# Substitutions in a nanobody against an XRE family transcriptional regulator

The target is an XRE family transcriptional regulator: MTDPDDRFGMPDSAFKSARESHGLNSPVFRAGMYVPSRHEVATLSAAKLLPIVVDWMWESPSELIPNNDQISQLRAILLSRPDAAAPEVRELIVACEDYLKV

The starting nanobody, numbered sequentially along its chain: QVKLEESGGGLVQAGGSLRLSCAASGSTDGIFAMGWFRQAPGKEREFVADIRFARDKTYYADSVKGRFTIYRDNYKNTVYLQMNSLKPEDTAVYYCNAYDNSNNIRYWGQGTQVTVSS

Modelled complex:
């Protein structure tokens, strides 16, 4: 999976099902409805990325709950960032490790 | 392998209540969430509710929010769906679902019919 716009292989049908379950009458996307792209994980500031990742892990609809392969790939991208040693990026790496229970 | 066994479906008048049960057996240690989907004839299967075991966090489809309650037994791998204020639109086969996110496997029950008459 090297496509930078890829959202960790999450199928379009899962997004469709999640949106239908949470209604056309919901004017604000629920926390956890947003799955980051590989590019976003590599490039967004840790401050912007942290709530996106944590909400995906713990607040996602049933159809969008990340599997461990997806979170492992996300962690690998974080580890390869030039700023991987920064405390804010390390917080994201730890969040992934806690999810994976490594 | 995980096996799911649903029960509690049936025929009920509009405004009535039913409680569905789903018991999980087998290799259940990896289950992240359990819940319910439903499918009416000629329609796609749709999410109803689930509970995430790590924090007992519950989620509901907008169409059932305030009428349905999902909960689990503290000591068993059993989840329940209390369905109140039932409407004819709730008529469907209800499928228990368990998600093992470590292995990316969804397990499904056999389905239990819920029929709400007007």
């Amino acid at each position: 999976m090297t496509d930078p716009d890829d959202r960790f292989g999450m199928p379009d049908s899962a997004f469709k099902s999640a949106r239908e379950s949470h209604g056309l009458n919901s004017p604000v996307f629920r926390a956890g409805m947003y799955v980051p792209s590989r590019h976003e994980v590599a490039t967004l500031s840790a401050a912007k990325l942290l709530p996106i990742v944590v909400d995906w892990m713990w607040e996602s609809p049933s159809e969008l709950i990340p599997n461990n392969d997806q979170i492992s790939q996300l962690r690998a991208i974080l580890l390869s960032r030039p700023d991987a040693a920064a405390p804010e990026v390390r917080e994201l790496i730890v969040a992934c490790e806690d999810y994976l229970k490594v | 392998q995980v096996k799911l066994e649903e029960s509690g479906g049936g025929l009920v008048q509009a405004g009535g209540s039913l409680r569905l049960s789903c018991a999980a057996s087998g290799s259940t240690d990896g289950i992240f969430a359990m819940g319910w989907f439903r499918q009416a004839p000629g329609k796609e299967r749709e999410f109803v509710a689930d509970i995430r075991f790590a924090r007992d966090k519950t989620y509901y489809a907008d169409s059932v929010k305030g009428r349905f309650t999902i909960y689990r037994d503290n000591y068993k791998n059993t989840v329940y769906l209390q369905m109140n204020s039932l409407k004819p639109e709730d008529t469907a086969v209800y499928y228990c679902n368990a998600y093992d996110n470590s292995n990316n496997i969804r397990y499904w029950g056999q389905g239990t019919q819920v029929t709400v008459s007007s």

Every structure and outcome here is computed, and none is measured.

## Trial 1: Glutamate in place of Lys57

Binder Lys57, in CDR2, forms a salt bridge with target Glu59. True or false: with glutamate here, the binder is expected to bind less well than the starting design.

Prediction: False; it binds better. Glu57 sits near the like charge of target Glu59, which does not explain the gain, though new packing of binder Ala54 against target Trp58 may contribute. This becomes the best design so far.

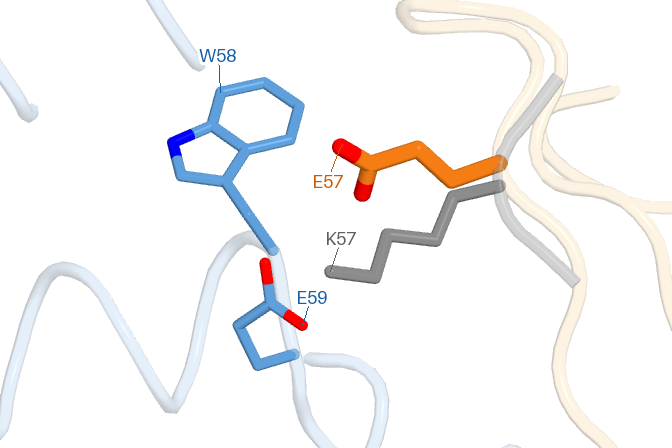
Glutamate (orange) in place of Lys57 (gray), with target Trp58 and Glu59 (blue). Here and below, any dashes link polar atoms that lie close in one sampled model; the description keeps to bonds found in a majority of the models.

## Trial 2: Alanine in place of Ser102

Binder Ser102, in CDR3, hydrogen-bonds to target Asn68. Compare the alanine variant with the best design so far: which is predicted to bind more tightly?

Prediction: Neither; they look equivalent. Alanine only grazes Asn68, and binder Ala54 loses contact with target Trp58. The serine's hydrogen bond seems to matter little, but serine stays.

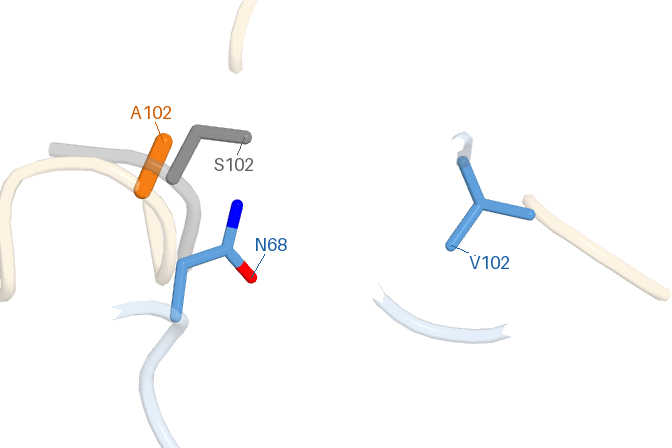
Alanine in place of Ser102, with target Asn68 and Val102.

## Trial 3: Leucine in place of Tyr59

Binder Tyr59, in CDR2, hydrogen-bonds to the target's Trp58 backbone and to its Glu59, which it also lies against. If leucine goes in, is the modelled complex more or less stable?

Prediction: Less stable, so tyrosine stays. Leucine makes neither hydrogen bond and leans on target His22 and Pro61 instead. A branched side chain may fit against Glu59 less well than a flat ring.

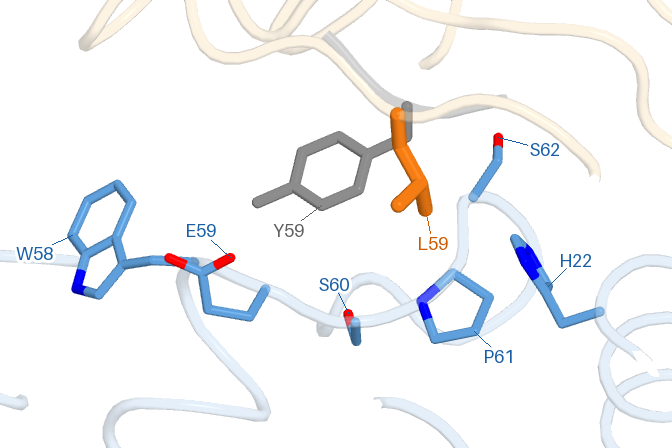
Leucine in place of Tyr59, with target His22, Trp58, Glu59 and Pro61.

## Trial 4: Phenylalanine in place of Tyr59

Phenylalanine keeps the ring of binder Tyr59 but lacks the hydroxyl for bonding to target Trp58 and Glu59. How would it change the predicted interaction?

Prediction: It would strengthen it, and the substitution is kept. The ring still rests on Glu59, and binder Ala54 gains contact with target Val102. The ring seems to be what counts; the hydroxyl may not repay the cost of shedding its water.

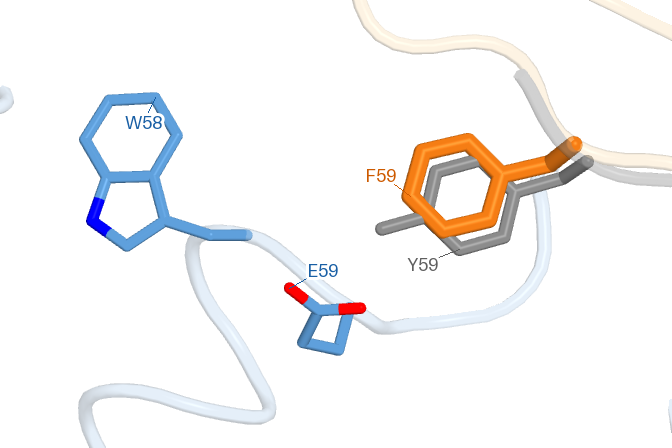
Phenylalanine in place of Tyr59, with target Trp58 and Glu59.

## Trial 5: Serine in place of Asn101

Binder Asn101, in CDR3, hydrogen-bonds to target Tyr99 and pairs backbone to backbone with target Asn68. True or false: with serine here, predicted binding falls below that of the best design so far.

Prediction: True, it binds less well. The backbone pairing survives, but the bond to Tyr99 goes, as does binder Ser102's bond to Asn68. Serine is probably too short, and asparagine stays.

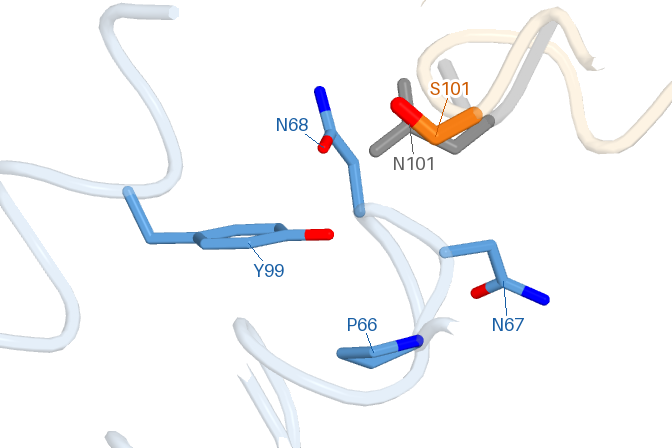
Serine in place of Asn101, with target Asn68 and Tyr99.

## Trial 6: Alanine in place of Asn101

Alanine puts a methyl group where binder Asn101 bonds to target Tyr99. Which is expected to bind more tightly, this variant or the best design so far?

Prediction: The best design so far, by a wide margin. The backbone bond to target Asn68 persists, and binder Asn104 gains a hydrogen bond to target Asn67. Apparently neither makes up for a polar side chain that reaches Tyr99.

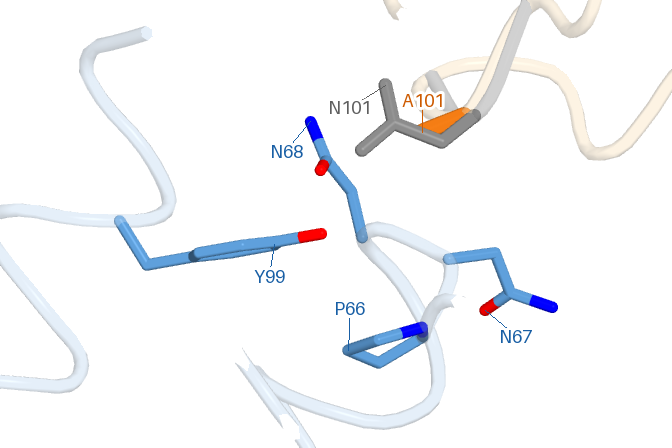
Alanine in place of Asn101, with target Asn67, Asn68 and Tyr99.

## Trial 7: Aspartate in place of Asn101

Aspartate is a charged look-alike of binder Asn101, the partner of target Asn68 and Tyr99. If it goes in, is the computed complex more or less stable?

Prediction: Far less stable, and asparagine stays. No reliable binding arrangement emerges, so there are no contacts to read. The site may need a hydrogen-bond donor, which a carboxylate is not, or may disfavor negative charge.

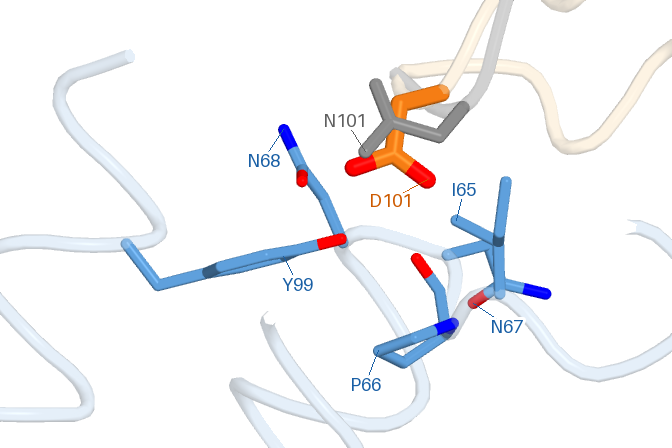
Aspartate in place of Asn101, laid onto the earlier design's pose, with target Asn68 and Tyr99.

## Trial 8: Methionine in place of Phe32

Binder Phe32, in CDR1, nestles among target Trp58, Ile65, Tyr99 and Val102. How would methionine change the modelled interaction?

Prediction: It would weaken it greatly, so phenylalanine remains. The binder's placement becomes uncertain. This hydrophobic patch probably prefers a broad, rigid ring to a flexible chain.

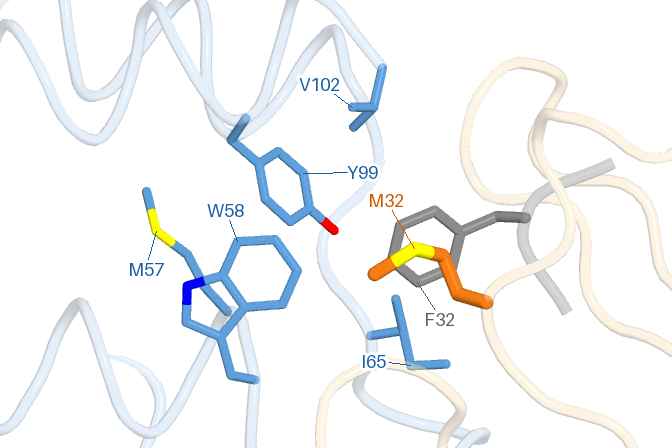
Methionine in place of Phe32, with target Trp58, Ile65, Tyr99 and Val102.

## Trial 9: Methionine in place of Arg55

Binder Arg55, in CDR2, lies against target Trp58. True or false: with methionine here, the binder is predicted to bind less well than the best design so far.

Prediction: True, and arginine stays. Methionine finds no lasting contact, binder Ala54 leaves target Trp58 and Val102, and binder Phe32 also leaves Val102. Arginine often pairs well with aromatic rings and may steady this whole patch.

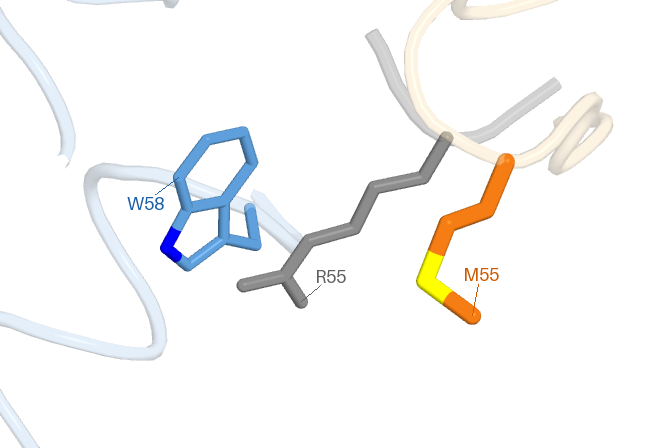
Methionine in place of Arg55, with target Trp58.

## Trial 10: Serine in place of Arg106

Binder Arg106, in CDR3, hydrogen-bonds to the backbone of target Ser62. Compare the serine variant with the best design so far: which has the tighter predicted binding?

Prediction: The best design so far, by a long way. The variant cannot be placed on the target with confidence. Serine presumably cannot span the distance that arginine covers.

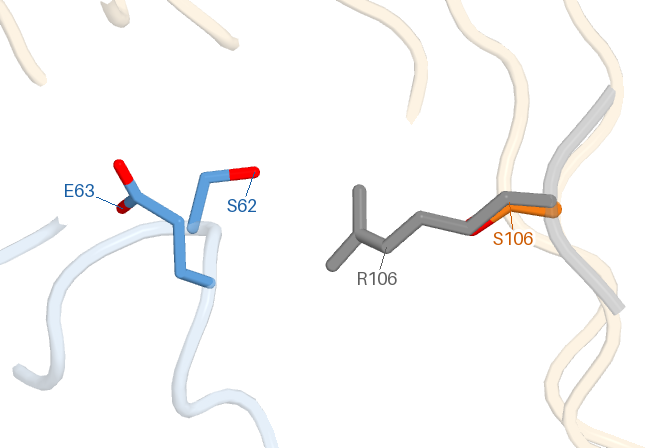
Serine in place of Arg106, laid onto the earlier design's pose, with target Ser62 and Glu63.

## Trial 11: Tryptophan in place of Tyr99

The binder's own Tyr99, in CDR3, presses against target Ile65. If tryptophan goes in, is the modelled complex more or less stable?

Prediction: Much less stable, so tyrosine is retained. The variant has no dependable bound structure. Perhaps the larger ring crowds Ile65, which binder Phe32 and Arg52 also touch.

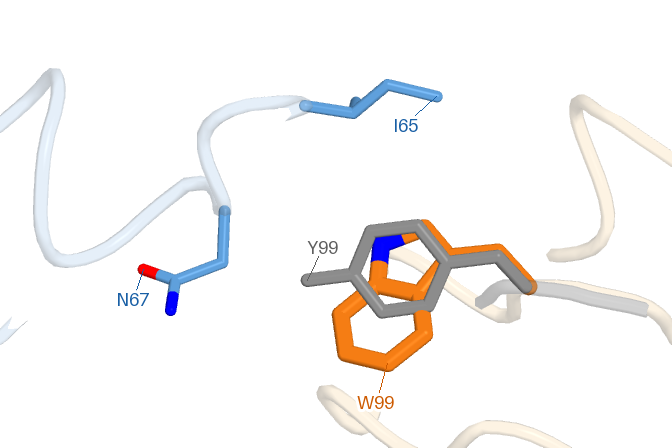
Tryptophan in place of binder Tyr99, laid onto the earlier design's pose, with target Ile65 and Asn67.

## Trial 12: Asparagine in place of Arg52

Binder Arg52, in CDR2, hydrogen-bonds to the target's Ser60 backbone and lies along its Ile65. How would asparagine change the predicted interaction?

Prediction: It would weaken it sharply, and arginine stays. How the variant would sit is unclear. Asparagine can donate hydrogen bonds but is probably too short to do either of arginine's jobs.

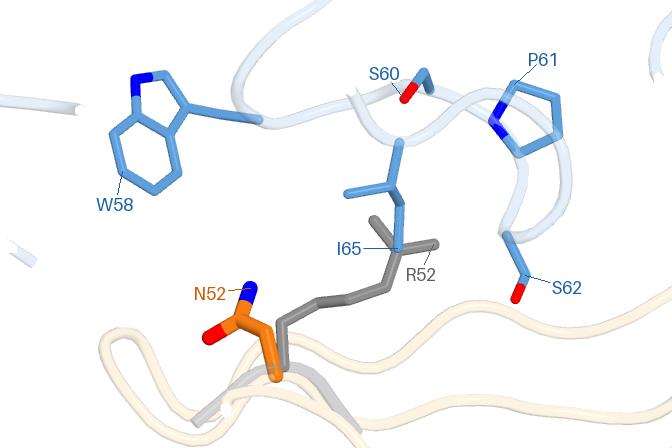
Asparagine in place of Arg52, laid onto the earlier design's pose, with target Ser60 and Ile65.

## Trial 13: Asparagine in place of Phe59

Binder Phe59 rests on target Glu59. True or false: with asparagine here, expected binding no longer matches that of the best design so far.

Prediction: True, it binds far less well, so phenylalanine stays. No trustworthy pose is found. A small polar amide likely cannot replace the ring's packing surface.

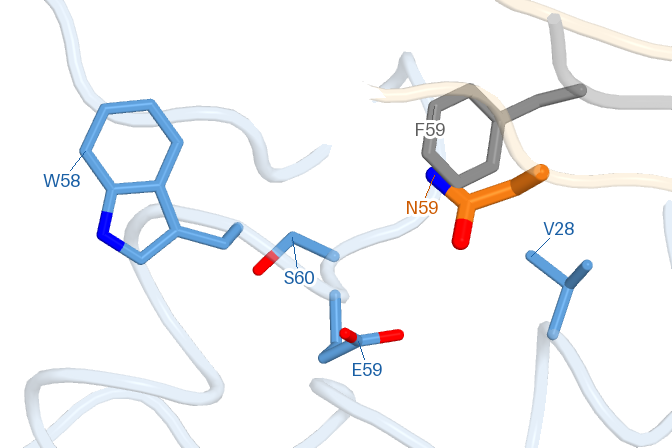
Asparagine in place of Phe59, with target Trp58, Glu59 and Ser60.

## Trial 14: Glutamine in place of Asn104

Binder Asn104, in CDR3, sits against target Asn67, and glutamine is one methylene longer. Which is predicted to bind more tightly, this variant or the best design so far?

Prediction: The best design so far, by a large margin. The variant's position on the target is unresolved. The fit may be tight here, but the contacts do not explain so large a loss.

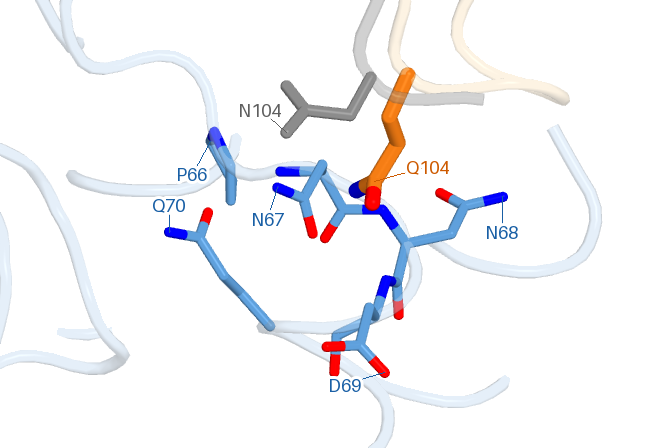
Glutamine in place of Asn104, laid onto the earlier design's pose, with target Pro66, Asn67 and Asn68.

## Trial 15: Phenylalanine in place of Arg52

Binder Arg52 touches both the Ser60 backbone and Ile65 of the target. If phenylalanine goes in, is the computed complex more or less stable?

Prediction: Far less stable, and arginine remains. No convincing complex forms. Bulk alone seems insufficient, perhaps because the ring cannot hydrogen-bond to Ser60.

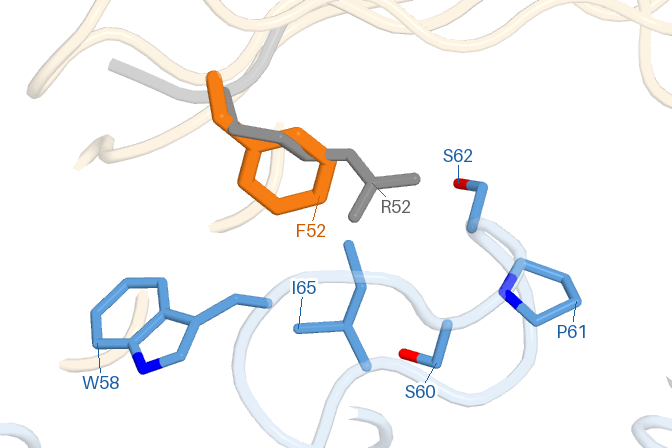
Phenylalanine in place of Arg52, laid onto the earlier design's pose, with target Ser60 and Ile65.

## Trial 16: Lysine in place of Asn101

Binder Asn101 bonds to target Tyr99 and to the backbone of target Asn68. How would lysine change the modelled interaction?

Prediction: It would strengthen it greatly, and the substitution is carried forward. Lysine keeps the backbone pairing and adds a hydrogen bond to Asn68. It also packs against target Tyr99 and Val102 and bonds to their backbones. A long, positively charged donor plausibly supplies what serine, alanine and aspartate cannot.

Elsewhere, target Arg30 gains a salt bridge with binder Asp62 and comes near the like charge of binder Lys65, while binder Phe32 loses contact with target Val102.

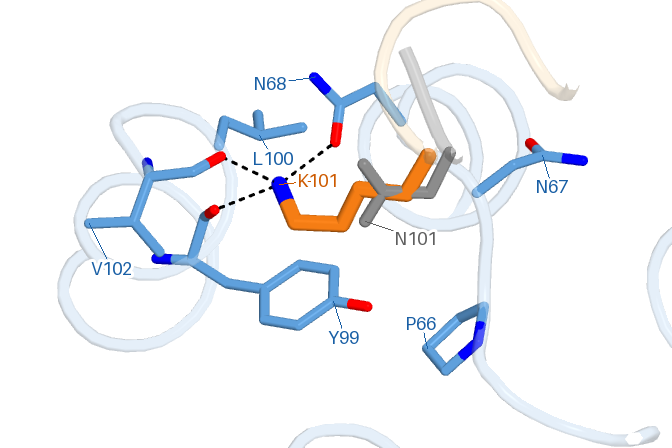
Lysine in place of Asn101, with target Asn68, Tyr99 and Val102.

## Trial 17: Isoleucine in place of Arg52

Binder Arg52 still engages target Ser60 and Ile65. True or false: with isoleucine here, predicted binding falls short of the best design so far.

Prediction: True, far short, so arginine stays. Isoleucine loses both contacts and merely brushes target Trp58. Binder Phe32 regains target Val102, but binder Asp62 loses its salt bridge to target Arg30. Like asparagine and phenylalanine, isoleucine suggests that this position needs both reach and a hydrogen-bond donor.

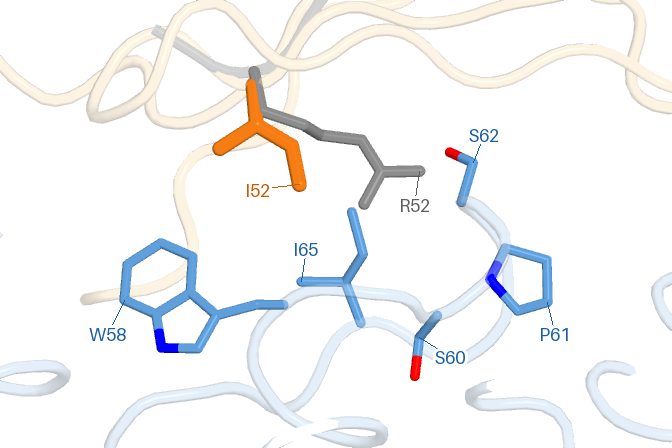
Isoleucine in place of Arg52, with target Trp58, Ser60 and Ile65.

## Trial 18: Proline in place of Phe59

The ring of binder Phe59 lies on target Glu59. Compare the proline variant with the best design so far: which is expected to bind more tightly?

Prediction: The best design so far. Proline touches target Glu59 and Ser60. Binder Phe32 and framework Phe47 pick up target Val102 and Pro61, respectively, and binder Arg52 bonds to the target's Met57 backbone. These gains do not explain the decline, which may reflect the missing aromatic ring or a constrained backbone.

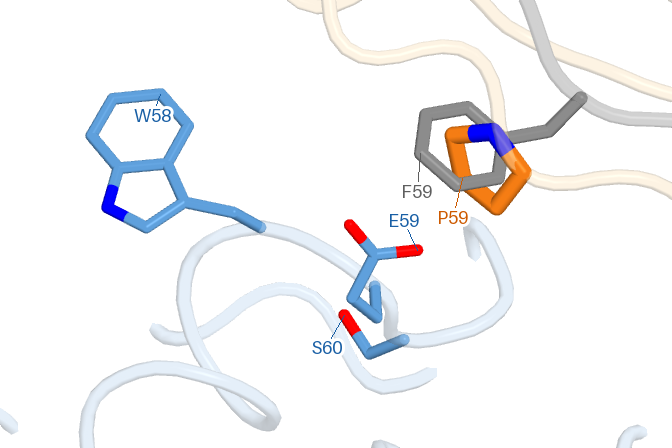
Proline in place of Phe59, with target Trp58, Glu59 and Ser60.

## What this target wants from a binder

The best design overall has glutamate in place of Lys57, phenylalanine in place of Tyr59 and lysine in place of Asn101. It is predicted to bind far better than the starting nanobody, with a confidently modelled interface.

Its sequence: QVKLEESGGGLVQAGGSLRLSCAASGSTDGIFAMGWFRQAPGKEREFVADIRFARDETFYADSVKGRFTIYRDNYKNTVYLQMNSLKPEDTAVYYCNAYDKSNNIRYWGQGTQVTVSS

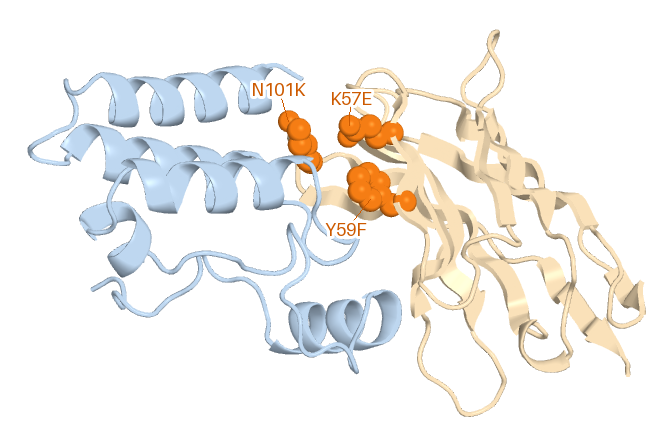
The final complex, with the target pale blue, the binder pale orange and the side chains that differ from the start as orange spheres.

The predictions favor long, positively charged donors that reach the target's backbone: binder Arg52 to Ser60, binder Arg106 to Ser62, and binder Lys101 to Tyr99 and Val102. They also favor aromatic rings, with binder Phe32 and Tyr99 around target Ile65 and binder Phe59, free of a hydroxyl, on target Glu59. Binder Arg55 appears to support the packing on target Trp58. At binder position 57, glutamate is preferred to lysine despite the lost salt bridge, while position 102 accepts serine or alanine.

In the binder, the predictions argue against short or acidic side chains at 101, replacements lacking reach or a donor at 52 and 106, methionine at 55, and nonaromatic residues at 32 and 59. They also disfavor enlarging Tyr99 to tryptophan or Asn104 to glutamine, however conservative those substitutions look.